CueR from Thorsellia, an HTH-type transcriptional regulator, poses a problem of mixed chemistry. The site has exposed aromatic and aliphatic side chains among lysines, arginines and glutamates, so a binder must cover greasy surface without stranding nearby charges. Every structure and binding effect here is computed, a judgment of a modelled interface rather than a measurement.

Target sequence: MKIGEIAKLVGLTPKSIRFYEATQLLDAPFRQKNGYRQYTQAHLQTLKLIKRARDVGFSLEECRTLISLWRSPCRKSEDVNKTILQKIELITQQINLLTEVKATLTKLSDQCPNNQQSTCPILSELLK

Starting minibinder, 76 residues: NHMTPAERRQRRRELRARAMQRNLDGAEATLNRVFPDDEVDDDEDDPEVMRLIRILLRIVRRRMRRVDRILDRLYN

Computed backbone of the complex, before any changes:
């Protein structure tokens, strides 16, 4: 699998994948006879984890911790596990907040008519 | 306000780790900003991209040396 193919499958850019290789977050791929990178299913799984973690706000160093745990699940540090659980709690709080904001915006959208002469009922209430 | 020697060492380690996290995340963000094209399928290393990656990592190392000097003053 070439760099462009794996980048599209994961939703990352080739330059980010090269950066992850340069920082040793991703193992260097084998080179084919023509010199091109050959990515494996293991690389694909690693990049999917990185993409998902980065999307929810994990730093690259936190991704390194997650990958290490995935490769060696029998070796857990109590401190590392507590750190991951604390991150999960923070993300859960952010999800709850965003869910509340989404609900509020949905109500405003439902209550504000989408025509040129209408006054938004919620805006009218706030402007009293 | 008053920390034990063990608490000072732990706080120093935490601050250093946060600085490293910010510097590496910032380096990736800079790389993406300079080269925003997401679609190019190029199996060869782009010399300009690889040069920028090396420069960014050199900057991260230099910044972490400064961070280490500051933390040594504050917590040693």
């Amino acid at each position: 699998m070439k760099i462009g193919e794996i980048a599209k499958l994961v939703g990352l850019t080739p330059k980010s994948i090269r950066f992850y290789e340069a920082t040793q977050l991703l193992d260097a791929p084998f080179r084919q006879k023509n010199g091109y990178r050959q990515y494996t299913q293991a690389h694909l799984q690693t990049l999917k984890l990185i993409k998902r973690a980065r999307d929810v706000g994990f730093s690259l160093e936190e991704c390194r911790t997650l990958i290490s745990l995935w490769r060696s699940p029998c070796r857990k540090s109590e401190d590392v596990n507590k750190t991951i659980l604390q991150k999960i709690e923070l993300i859960t709080q952010q999800i709850n907040l965003l869910t509340e904001v989404k609900a509020t915006l949905t109500k405003l959208s439902d209550q504000c008519p989408n025509n040129q002469q209408s006054t938004c009922p919620i805006l009218s209430e706030l402007l009293k | 306000n008053h920390m034990t020697p063990a608490e000072r060492r732990q706080r120093r380690r935490e601050l250093r780790a946060r600085a490293m996290q910010r510097n590496l995340d910032g380096a990736e963000a800079t790389l993406n900003r300079v080269f925003p094209d997401d679609e190019v399928d190029d199996d060869e290393d782009d010399p300009e991209v690889m040069r920028l990656i090396r420069i960014l990592l050199r900057i991260v190392r230099r910044r972490m040396r400064r961070v280490d000097r500051i933390l040594d003053r504050l917590y040693n």

The binder presents two helices and the acidic loop between them. Swaps always refer to the binder, and each round is compared with the working design, the best so far.

## Round 1: L31Y/P36Y

L31, in the first helix, rests on target K15 and F19, while loop residue P36 grazes K15. What would you expect from L31Y/P36Y?

Prediction: Probably weaker binding. The variant has no reliable pose and is dropped. Tyrosine may crowd position 31, or the loop may miss proline's rigidity.

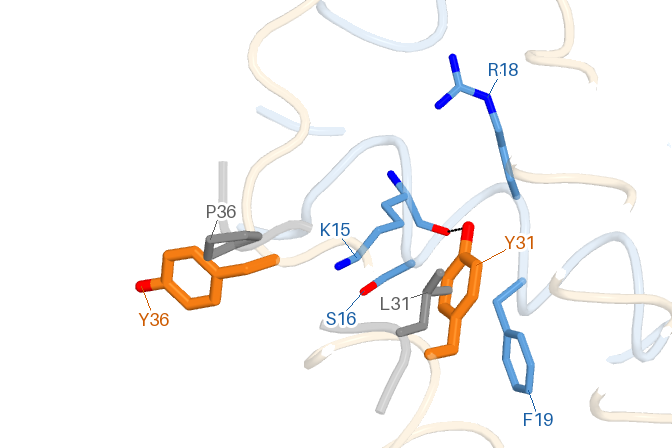
L31Y/P36Y near target K15 and F19, with old side chains gray, new ones orange and target residues blue. Dashes in these pictures mark polar contacts in a single prediction; the text goes by what most predictions agree on, which may be fewer bonds.

## Round 2: L57K

L57, in the second helix, lies against target F19, A22 and T23. How should L57K rank against the working design?

Prediction: Below it. No dependable pose emerges, perhaps because a long, charged side chain suits this uncharged patch poorly. Leucine stays.

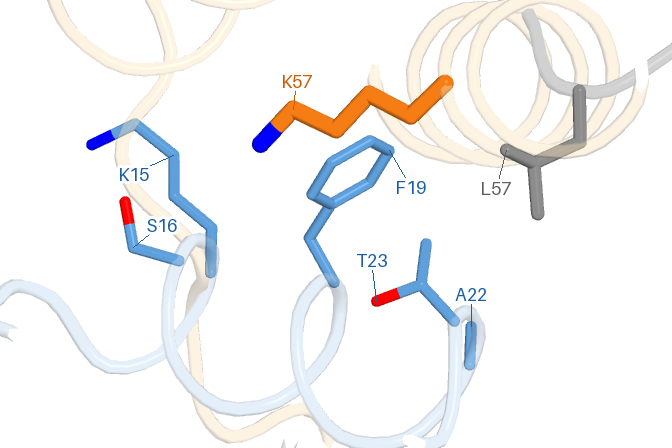
L57K beside target F19, A22 and T23.

## Round 3: E28F/D42G

First-helix E28 hydrogen-bonds to target S16 and Y20, touches F19, Y20 and L60, and forms a salt bridge with R54. Loop residue D42 brushes target I3 and R18. Any benefit from E28F/D42G?

Prediction: Yes, a benefit, and both swaps are kept. F28 gives up the polar bonds but nestles against target S16, F19, Y20 and L60, while G42 remains peripheral. A ring plausibly suits this largely hydrophobic pocket, though glycine's flexibility could also contribute.

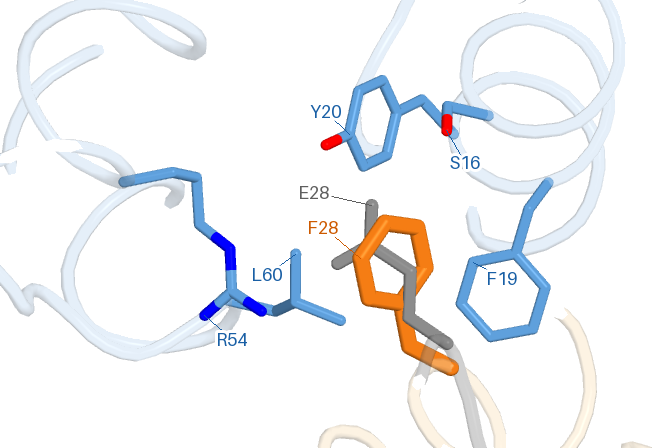
E28F among target S16, F19, Y20, R54 and L60.

## Round 4: A27W/D43A/V49T

First-helix A27 touches target F19. Loop residue D43 pairs with target K2 and leans on Y36, and second-helix V49 skims K15. Does A27W/D43A/V49T lose or gain predicted affinity?

Prediction: It loses a great deal and is discarded, with no trustworthy pose. Tryptophan's bulk, the missing charge or threonine's polarity could each be responsible.

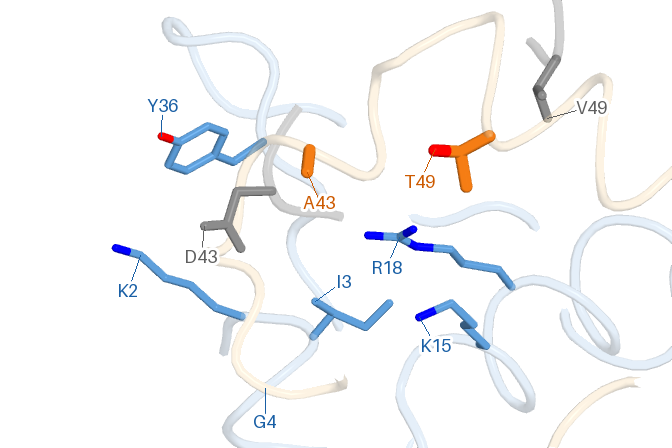
D43A and V49T near target K2, K15 and Y36.

## Round 5: F28M/D43Q

F28 sits against target S16, F19, Y20 and L60, and D43 meets K2 and Y36. Is binding increased, decreased or unchanged by F28M/D43Q?

Prediction: Decreased, so neither swap stays. The pose is uncertain. Methionine lacks the flat ring and glutamine the negative charge, and either loss might matter.

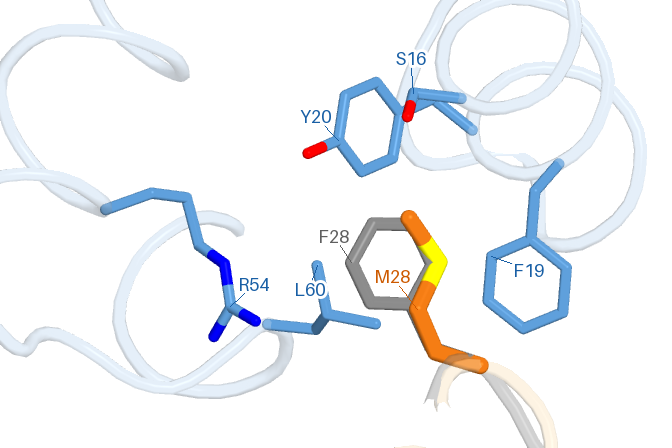
F28M near target F19, Y20 and L60.

## Round 6: D25Q/V49T

First-helix D25 forms a salt bridge with target R54, touches S59 and hydrogen-bonds to the L60 backbone. V49 only skims target K15. Is D25Q/V49T bad news for binding?

Prediction: Yes, very bad news, and the pair is dropped without a convincing pose. Neutral glutamine cannot form the salt bridge, but V49T also appears in round 4's large loss and is equally suspect.

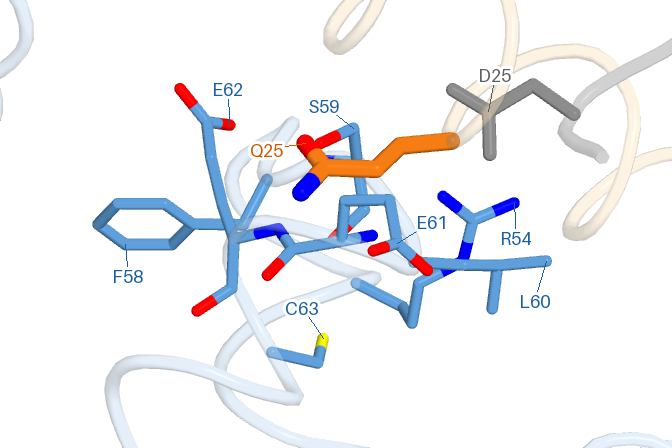
D25Q near target R54, S59 and L60.

## Round 7: I53V

I53, in the second helix, contacts target R18 and F19. What would you expect from I53V?

Prediction: Likely much weaker binding. Removing a single carbon leaves no reliable pose, suggesting that this position depends on a close fit. Isoleucine stays.

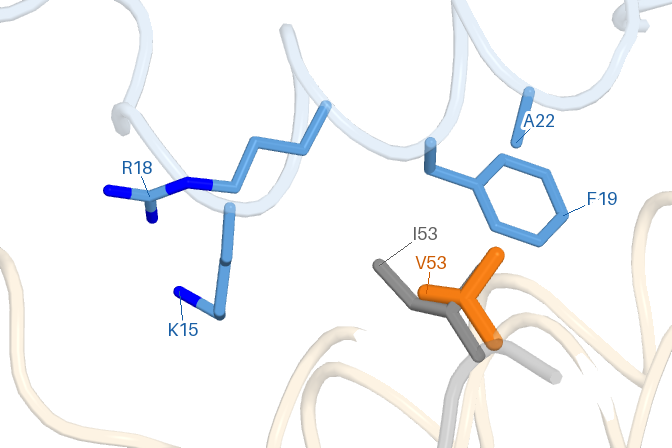
I53V beside target R18 and F19.

## Round 8: E44D

Loop residue E44 hydrogen-bonds to target R18 through its own backbone, and both touches and hydrogen-bonds to target Y36. Where should E44D rank?

Prediction: Far below the working design, which stands. The pose cannot be trusted. Since the charge is unchanged, aspartate's shorter reach or different backbone preferences may be the cause.

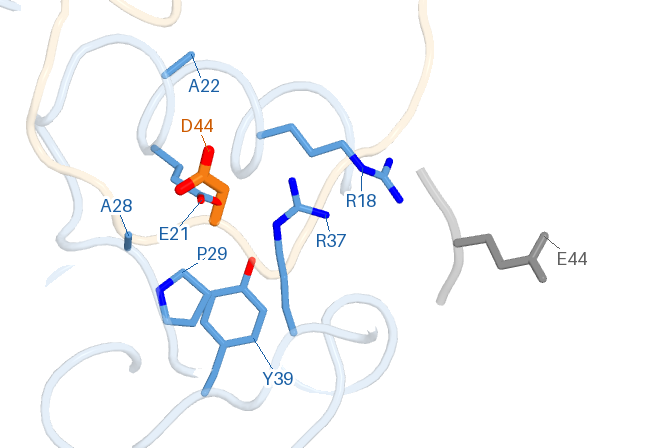
E44D near target R18 and R37.

## Round 9: H2N/R22I/D25E

H2, near the binder's start, and first-helix R22 make no lasting target contact. D25 engages target R54, S59 and the L60 backbone. Does H2N/R22I/D25E offer any benefit?

Prediction: Yes, and all three carry forward. E25 preserves aspartate's interactions and adds packing against target L60, while N2 and I22 stay off the interface. The longer acid may fit better, but the credit cannot be divided.

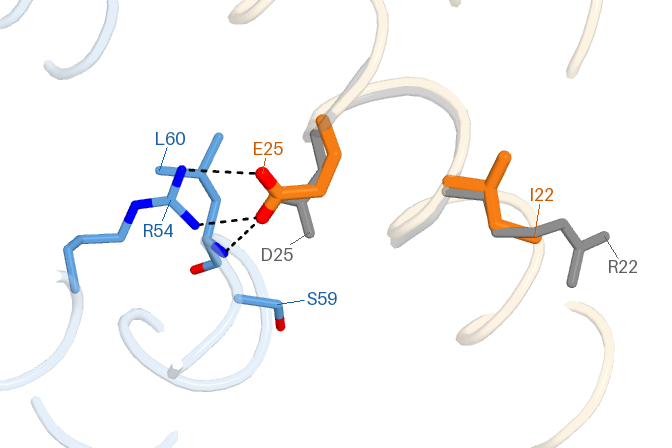
D25E and R22I with target R54, S59 and L60.

## Round 10: L57P

L57 still covers target F19, A22 and T23. Does L57P gain or lose predicted affinity?

Prediction: It gains, and joins the working design. P57 itself touches only target A22, but binder L24 now reaches F19, T23 and L60. A few contacts go, including binder Q21's hydrogen bond to target S59. Proline usually disrupts helices, yet here its compact ring or a local bend may let the first helix settle differently.

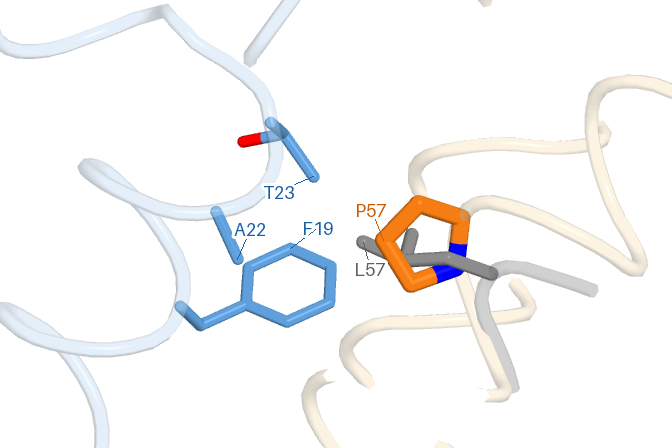
L57P beside target F19, A22 and T23.

## Round 11: A17F/N23L

A17 and N23 lie in the first helix, neither in steady contact with the target. Would you classify binding with A17F/N23L as increased, decreased or unchanged?

Prediction: Greatly decreased, and the pair is set aside. There is no dependable pose, and the old contacts offer no explanation.

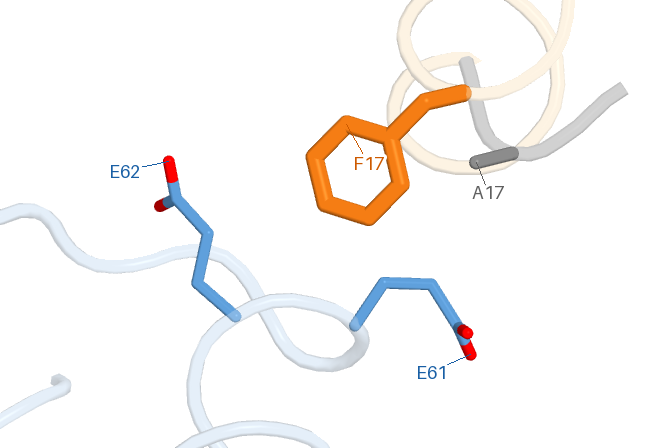
A17F near target E61 and E62.

## Round 12: E39H

Loop residue E39 has no persistent target partner. Is E39H bad news?

Prediction: No, neither good nor bad, and the working design stands. H39 also stays clear of the target. Binder D37 replaces D38 against target T13 and gains a salt bridge to K15, so the loop seems to rearrange with little net effect.

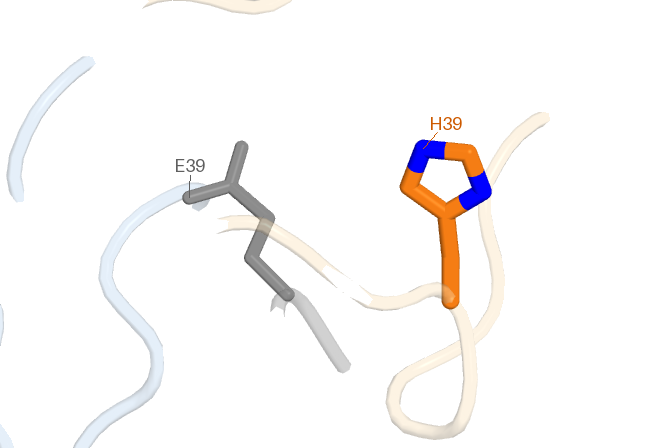
E39H, with no target residue close enough to draw.

## Round 13: F28E/E39D/V40D

F28 contacts target S16, F19, Y20 and L60, while loop residues E39 and V40 have no steady partners. What would you expect from F28E/E39D/V40D?

Prediction: Probably weaker binding, so none is retained. E28 regains its bonds to target R54 and Y20, D40 pairs with R18, and D39 stays free. However, binder L24 loses target F19 and L60, and Q21 loses E61. The added salt bridges apparently fail to repay the lost packing.

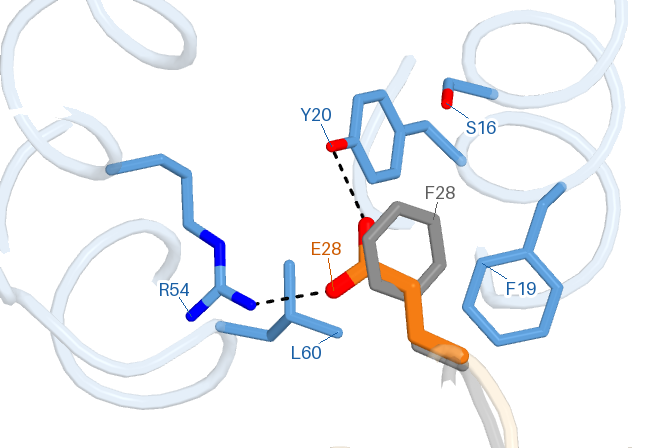
F28E among target F19, Y20, R54 and L60.

## Round 14: I53W

I53 now rests on target R18 alone. How should I53W rank?

Prediction: Far below the working design, without a credible pose. With both valine and tryptophan faring badly, the space seems matched to isoleucine, which stays.

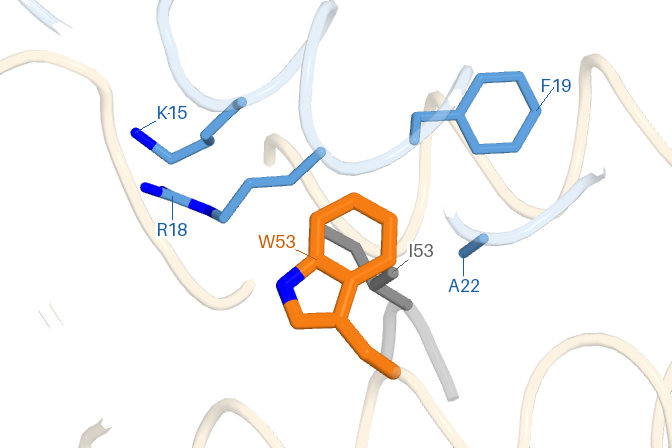
I53W near target R18, F19 and A22.

## Round 15: E25D/F28E/P57L

E25 engages target R54, S59 and L60, F28 occupies the pocket by F19 and Y20, and P57 touches A22. Any benefit from restoring their starting residues with E25D/F28E/P57L?

Prediction: None. It is a major liability and is dropped. D25 keeps the same partners, E28 bonds to target R54 and Y20, and L57 recovers F19 and T23. Binder L24, though, loses target F19, T23 and L60, which suggests that its packing matters more than the contacts regained.

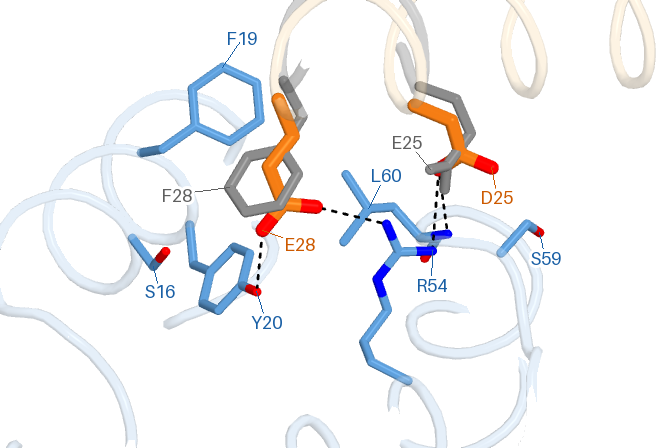
F28E and E25D near target F19, Y20, R54 and L60.

## Round 16: A17F

A17, in the first helix, still has no stable target contact. Does A17F alone lose or gain predicted affinity?

Prediction: It gains and is kept. F17 lies against target E61 and E62, probably covering their carbon stems. Binder Q21 regains its hydrogen bond to target S59, while L24 leaves E61. The loss in round 11 therefore points to N23L, alone or in combination with A17F.

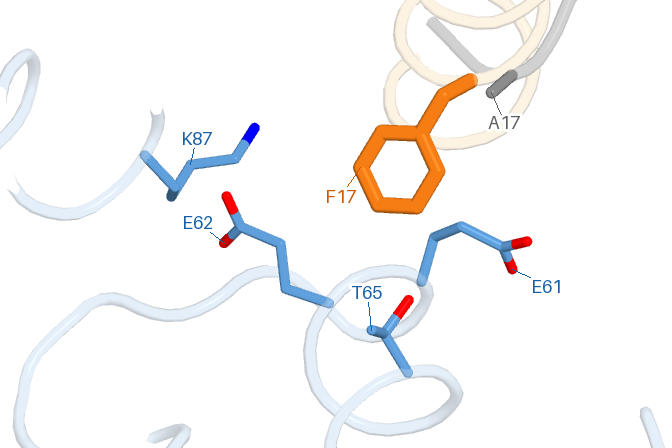
A17F beside target E61, E62 and T65.

## Round 17: P57R

P57 now touches target A22 and T23. Is binding increased, decreased or unchanged with P57R?

Prediction: Sharply decreased, with no reliable pose, so proline remains. Arginine echoes lysine in round 2, suggesting that this patch resists long, positive side chains.

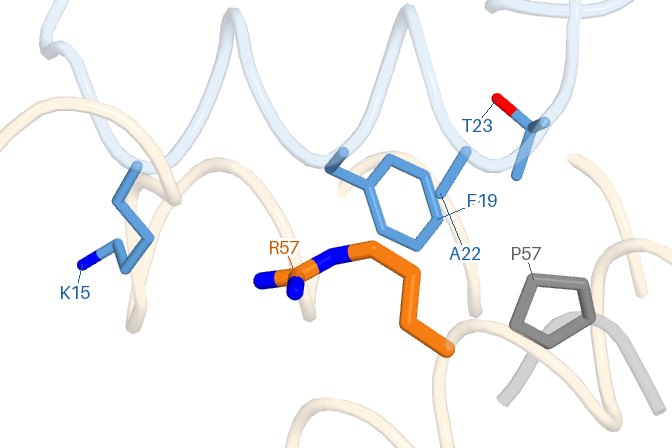
P57R near target F19, A22 and T23.

## Round 18: D41Y

Loop residue D41 makes no steady target contact. Is D41Y bad news?

Prediction: Yes, very bad news, and it is discarded. Y41 finds no partner either, yet binder L24 trades target F19, T23 and L60 for E61, and E25 picks up packing on L60. The effect looks indirect, and the contacts do not reveal how it travels from the loop.

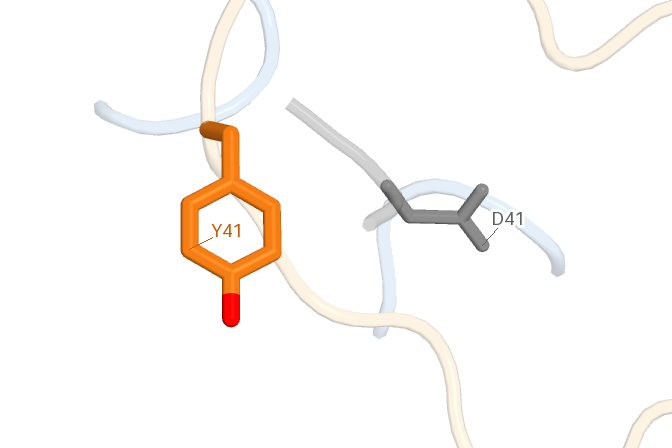
D41Y, with no target residue near enough to draw.

## What the target wants

The best design comes from round 16. It carries H2N/A17F/R22I/D25E/E28F/D42G/L57P and is predicted to bind far better than the start, with a confidently modelled interface.

Final sequence: NNMTPAERRQRRRELRFRAMQINLEGAFATLNRVFPDDEVDGDEDDPEVMRLIRILPRIVRRRMRRVDRILDRLYN

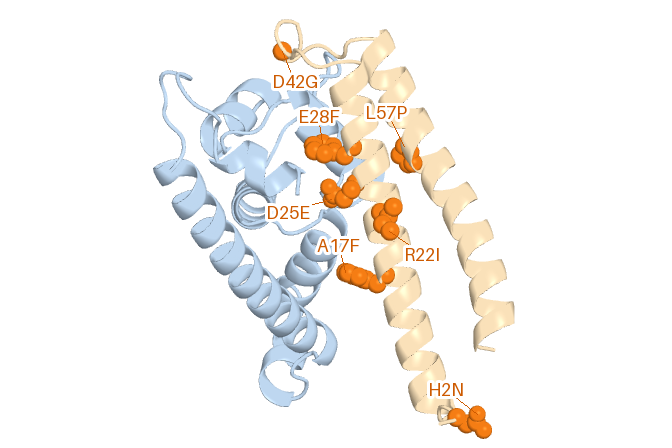
The final complex, with the target pale blue, the binder pale orange and side chains that differ from the start as orange spheres.

The predictions favor a hydrophobic center around target F19, Y20 and L60, covered by binder F28, L24, L31 and the small A27. They also favor compact proline at binder position 57 against target A22 and T23, isoleucine at 53 against R18, and phenylalanine at 17 over E61 and E62.

Around that center, the favored design uses acids. Binder E25 pairs with target R54, D45 pairs with R18 and R37, and D43 and E44 lie against Y36, while the backbones of G42 and E44 hydrogen-bond to R18. The preferences at 25, 28, 42 and 43 rest on combined swaps and are less certain.

The predictions argue against lysine or arginine at binder position 57, resizing I53, shortening E44, and trading central packing for extra salt bridges. They also counsel care away from the interface, since D41Y costs a great deal of predicted affinity without steadily touching the target.